# Side-chain swaps in a minibinder against BolA

The target was the bacterial DNA-binding transcriptional regulator BolA.

Target sequence: MMNDVQAELEARLIAALSPTELSVMDESHLHAGHVGARGGARHFAVRIVSLKFNGLTRMAQHRLVYAAMADLMPHPIHALRIESIATLV

Starting binder sequence: SPLDRIAAVKESLKKLPEISTDVMTTRSRSGKLYAQAIFEFEEATDEQLSAVRKAMSSDAFKAAFKRKNLIDASDDEDGELVTLTYFLEVQ

All structures and outcomes here were computed from models of the interface, not measured.

## D75R

D75R, in the binder's third strand, scored below the starting sequence. Asp75 had only grazed the target's Arg58, and with arginine there the binder could not be placed reliably. Charge repulsion was conceivable, but so faint a contact did not establish a cause.

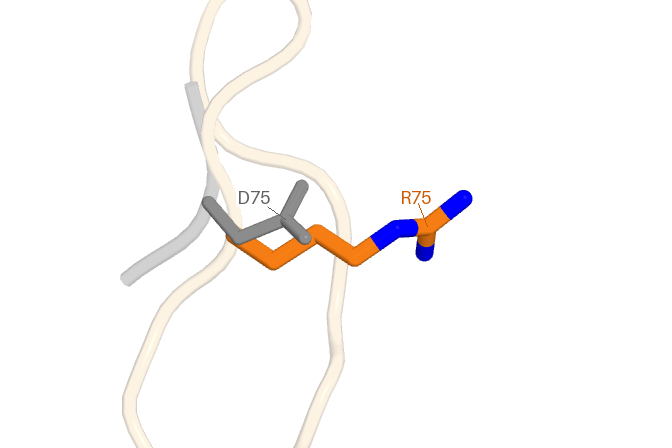
D75R, with the old side chain in gray and the new in orange; target residues, otherwise blue, are too distant to appear. The close-ups each come from a single predicted structure, whose polar contacts are dashed; a bond that most other predictions lack is treated as absent in the text.

## R27Y

The first-strand swap R27Y was predicted to be harmless but brought no gain, so it was not kept. Arginine and tyrosine alike merely brushed the target's Asp71.

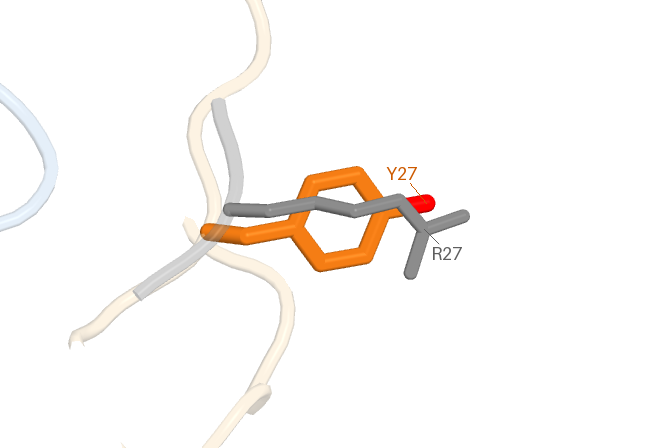
R27Y, with no target residue near enough to draw.

## R27T

R27T, at the same position, ranked lower and left the binding geometry uncertain. Since tyrosine had been tolerated, loss of charge was an unlikely explanation. A larger side chain may have mattered, though the marginal contact with BolA's Asp71 did not show why.

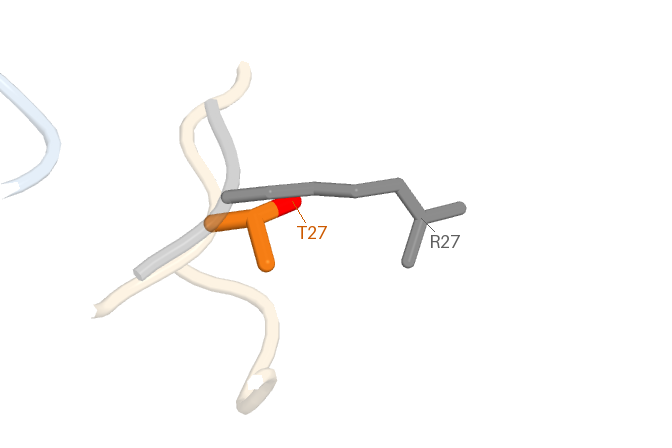
R27T, with no target residue in drawing range.

## T85S

T85S, in the fourth strand, scored level with the parent sequence and was set aside. Removing threonine's methyl group reduced packing against the target's Tyr66 to a light touch, while the binder's Glu40 gained contact with the target's Arg58.

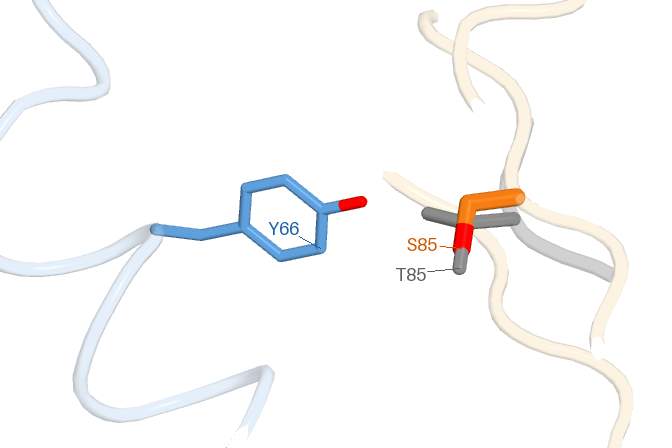
T85S beside the target's Tyr66.

## I71L

The third-strand swap I71L was computed to be unfavorable. Ile71 had nestled against Tyr66, Met73 and Ala79 of BolA, whereas the leucine design had no dependable docking arrangement. The two residues are similarly hydrophobic, so isoleucine's beta-branched shape, which also suits strands, probably mattered.

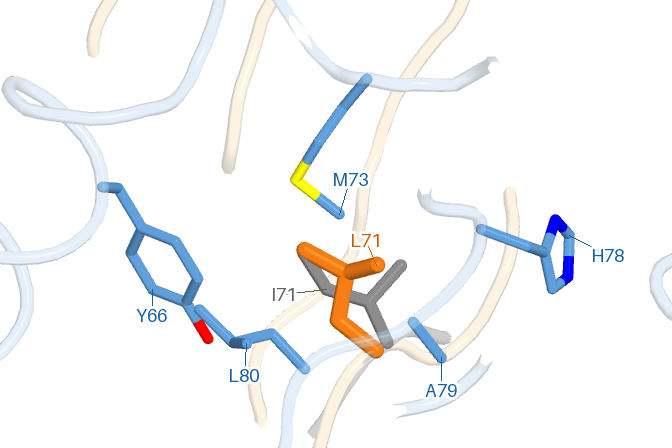
I71L among the target's Tyr66, Met73, His78, Ala79 and Leu80.

## D22H + S74A

Predicted affinity was lower for D22H + S74A. In the first strand, Asp22 had formed a salt bridge with the target's Arg63 and rested against its Met59. Ser74, in the third, had scarcely reached the target's His62 and Ile82. The new complex was not modelled with confidence. Losing the acidic partner for Arg63 was a plausible cause, but neither swap was tested alone.

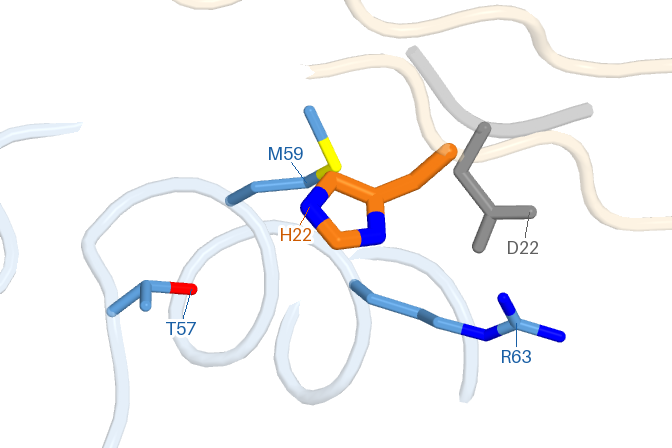
D22H laid onto the earlier design's pose, near the target's Thr57, Met59 and Arg63.

## Q36I + D75R

Q36I + D75R scored far above the start and became the parent sequence. In the second strand, Ile36 lay against the target's Tyr66, as glutamine had. Arg75 held no consistent target contact, while the binder's Asp72 gained packing against the target's Arg81.

D75R alone had been harmful, and this design differed from that one only by Q36I, which pointed to isoleucine as the source of the gain. A nonpolar, strand-favoring side chain probably suited the aromatic ring better than a flexible amide did. Whether Arg75 helped alongside it remained unknown.

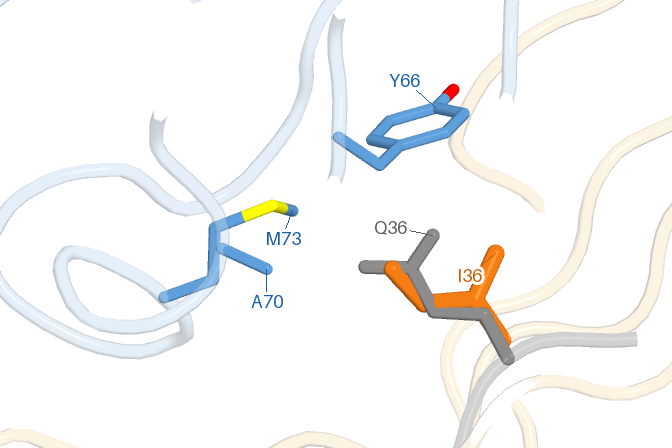
Q36I with the target's Tyr66, Ala70 and Met73.

## V82K

V82K, in the fourth strand, ranked higher and was carried forward. Lysine leaned on the target's Arg58, as valine had, but the surrounding contacts shifted. Arg58 gained a hydrogen bond with the backbone of the binder's Arg75 and packing from its Thr83. The binder's Glu40 traded a salt bridge with Arg58 for a hydrogen bond to that residue's backbone, and Ile71 lost contact with the target's Met73.

Lysine beside arginine looks unpromising by charge alone, but its long hydrocarbon stem can pack while the charged tip points away. The benefit may have come from the rearranged neighbors.

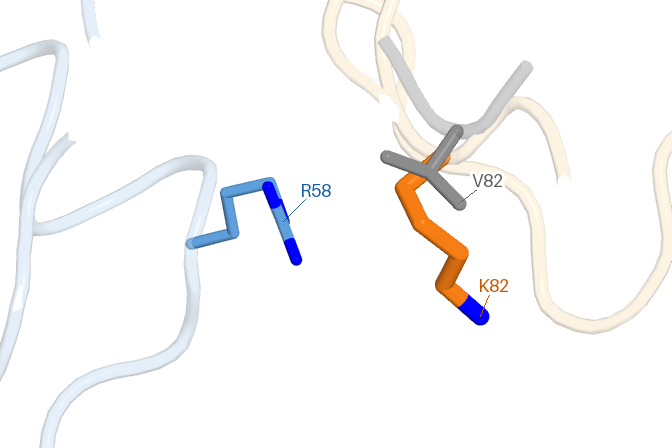
V82K next to the target's Arg58.

## N69D + T83L

Together, N69D + T83L were computed to be neutral and were not retained. In the third strand, aspartate preserved asparagine's hydrogen bond to the target's His78. In the fourth, leucine extended threonine's contact with BolA's Arg58 to Met59 and His62. However, Arg58 lost packing from the binder's Glu40 and its bond to the Arg75 backbone, so gains and losses may have cancelled.

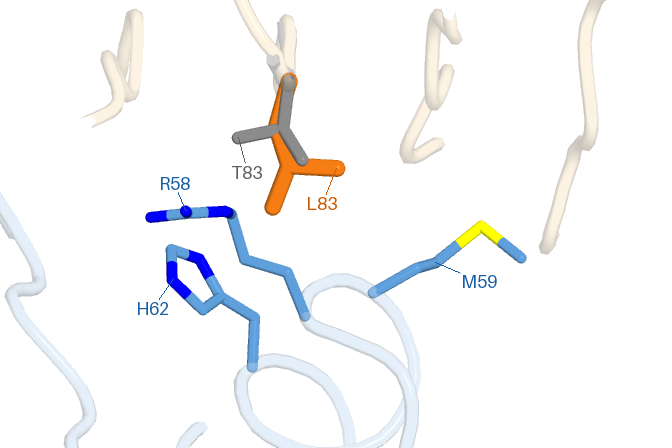
T83L with the target's Arg58, Met59 and His62.

## S20D

S20D left predicted affinity essentially unchanged, and the parent sequence stayed. Both side chains sat against the target's Met59 from the first strand, and the added negative charge found no salt-bridge partner.

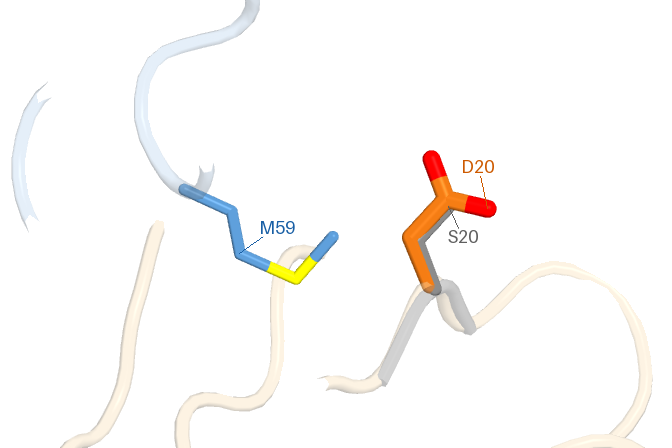
S20D beside the target's Met59.

## S28R

The first-strand swap S28R was predicted to be harmful. Serine had only skimmed Asp71, Met73 and Pro74 of BolA. Arginine pressed against Asp71 and hydrogen-bonded to its backbone, but the binder's adjacent loop residue Arg29 lost both its backbone-to-backbone bond with Asp71 and its packing against the target's Leu72. The new contacts apparently displaced more valuable ones.

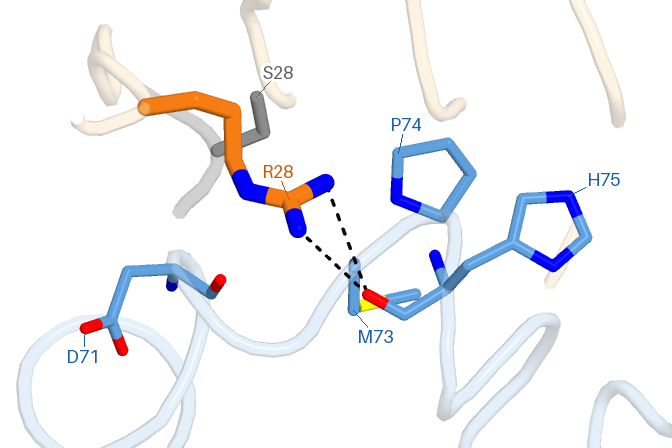
S28R with the target's Asp71, Met73, Pro74 and His75.

## M24W + K82W

The design carrying M24W + K82W scored below the parent sequence. Met24, in the first strand, had spanned the target's helical residues Arg63, Tyr66 and Ala67; tryptophan missed Ala67. Trp82 kept lysine's contact with the target's Arg58.

Elsewhere in the binder, Ile71 regained the target's Met73, but Ile38 lost its packing against His62 and Tyr66, and Glu40 lost its bond to the Arg58 backbone. Bulky rings may have disturbed the fit against the helix, although the two swaps' effects could not be separated.

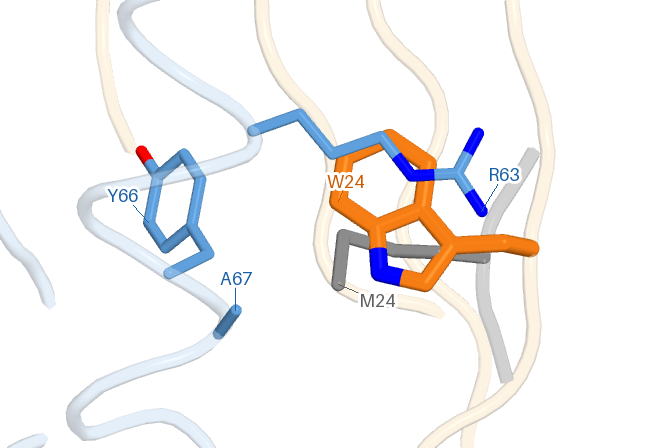
M24W facing the target's Arg63, Tyr66 and Ala67.

## S50A

S50A made no appreciable difference to the ranking and was dropped. The position lay in the binder's second helix, where neither residue engaged BolA consistently.

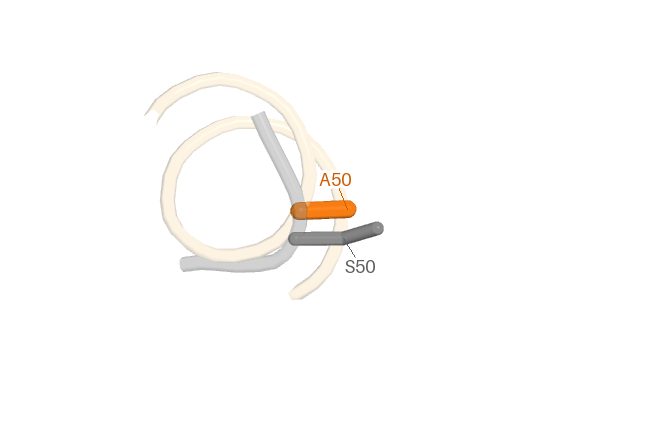
S50A, with no target residue close enough to show.

## D22V

With D22V, predicted affinity was far lower. Asp22 had packed against the target's Met59 and Arg63 and paired with the charge of Arg63; the valine design yielded no trustworthy placement. This single swap showed the importance of position 22 more directly than D22H + S74A had. Valine suits strands but cannot form a salt bridge, which probably explained the loss.

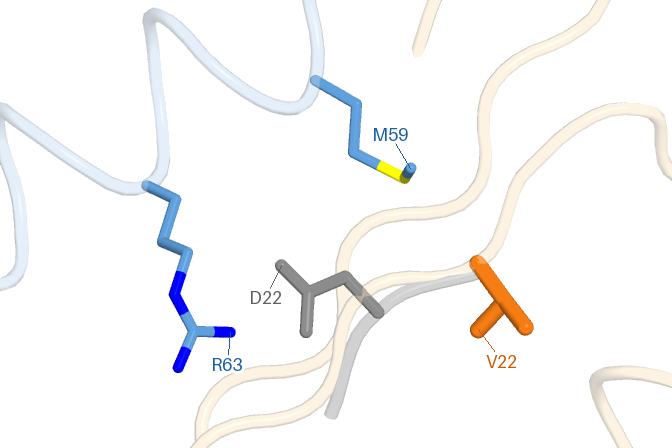
D22V laid onto the earlier design's pose, with the target's Met59 and Arg63.

## R75M + T85N

R75M + T85N ranked alongside the parent sequence and did not replace it. Met75 kept the hydrogen bond to the target's Arg58, which used the binder's backbone. Asn85 stayed against the target's Tyr66 and added hydrogen bonds to it and to His62. The binder's Ser74 also gained a bond to Arg58, while Glu40 lost its bond to that residue's backbone. The new bonds may only have repaid this loss and the cost of removing water from polar groups.

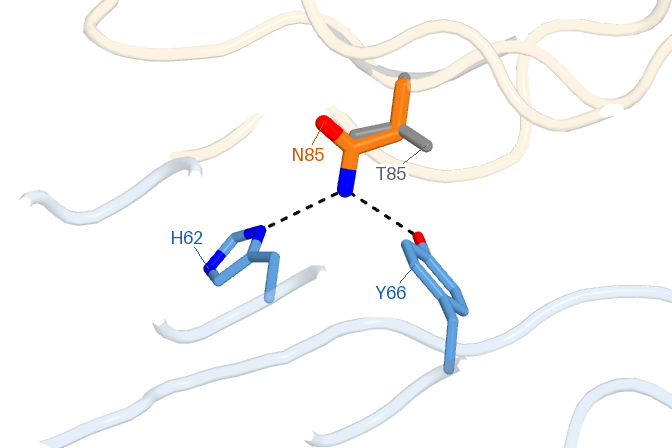
T85N with the target's His62 and Tyr66.

## R75Y

The swap R75Y was predicted to be harmless, without a gain to carry forward. The backbone bond to the target's Arg58 persisted, and the binder's Ser74 again bonded to Arg58. Arginine, methionine and tyrosine all fitted this background, suggesting that position 75 contributed chiefly through its main chain.

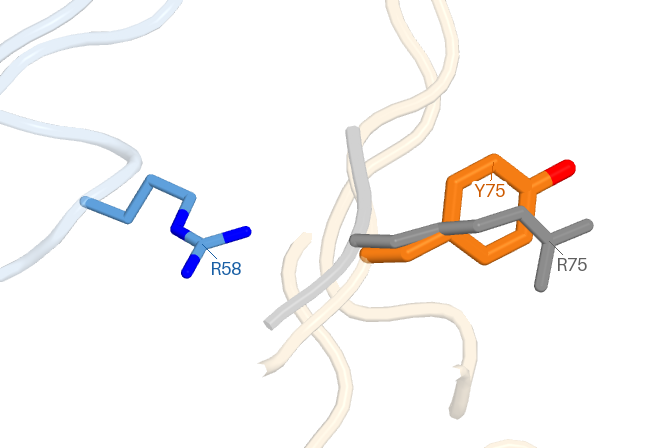
R75Y near the target's Arg58.

## I38F

I38F, in the second strand, scored on a par with the parent sequence and was not adopted. Phenylalanine retained isoleucine's contacts with Met59, His62 and Tyr66 of BolA and also reached Arg63. The binder's Ser74 gained a hydrogen bond to the target's Arg58, but its Lys10 came close to the like-charged Arg63, possibly offsetting the extra contacts.

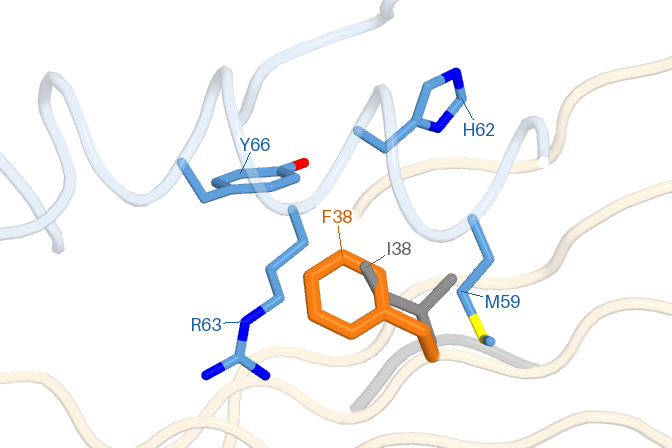
I38F against the target's Met59, His62, Arg63 and Tyr66.

## The resulting design: Q36I + D75R + V82K

The best design overall carried Q36I + D75R + V82K. It ranked far higher than the start, and its interface was predicted with confidence.

Final binder sequence: SPLDRIAAVKESLKKLPEISTDVMTTRSRSGKLYAIAIFEFEEATDEQLSAVRKAMSSDAFKAAFKRKNLIDASRDEDGELKTLTYFLEVQ

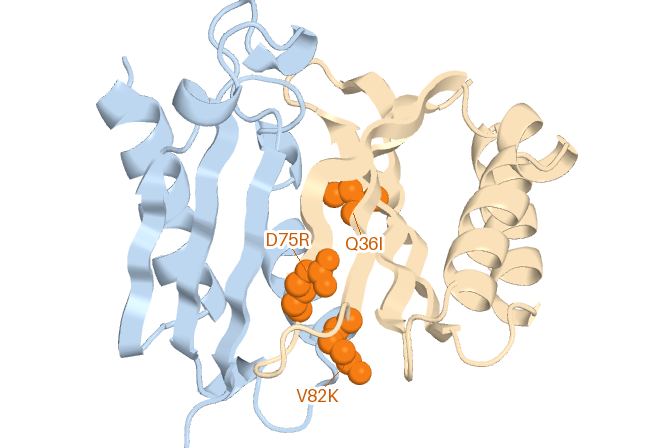
The whole final complex, with the target in pale blue, the binder in pale orange and side chains that differ from the start as orange spheres.

## What BolA wanted from a binder

The predictions favored strands presenting nonpolar side chains to the target's helix around Met59, His62 and Tyr66. The binder's Met24, Ile36, Ile38 and Ile71 formed this patch, with Tyr34 and Phe87 covering the target's Pro74 nearby. Isoleucine was preferred to glutamine at 36, at least alongside Arg75, and to leucine at 71, whereas 38 also accepted phenylalanine.

Around the patch, the predictions favored aspartate at binder position 22, opposite the target's Arg63, and lysine over valine at 82, beside its Arg58. Hydrogen bonds involving backbone atoms tied the binder's Glu40 and Arg75 to Arg58, and its Arg29 to the target's Asp71. Positions 20, 50, 69, 83 and 85 tolerated the alternatives tried.

The changes predicted to be worth avoiding were removing the acid at 22, placing threonine at 27 or arginine at 28, introducing D75R by itself, and installing tryptophans at 24 and 82 together. Extra contacts at a swapped residue often brought no computed benefit, particularly when its neighbors lost theirs.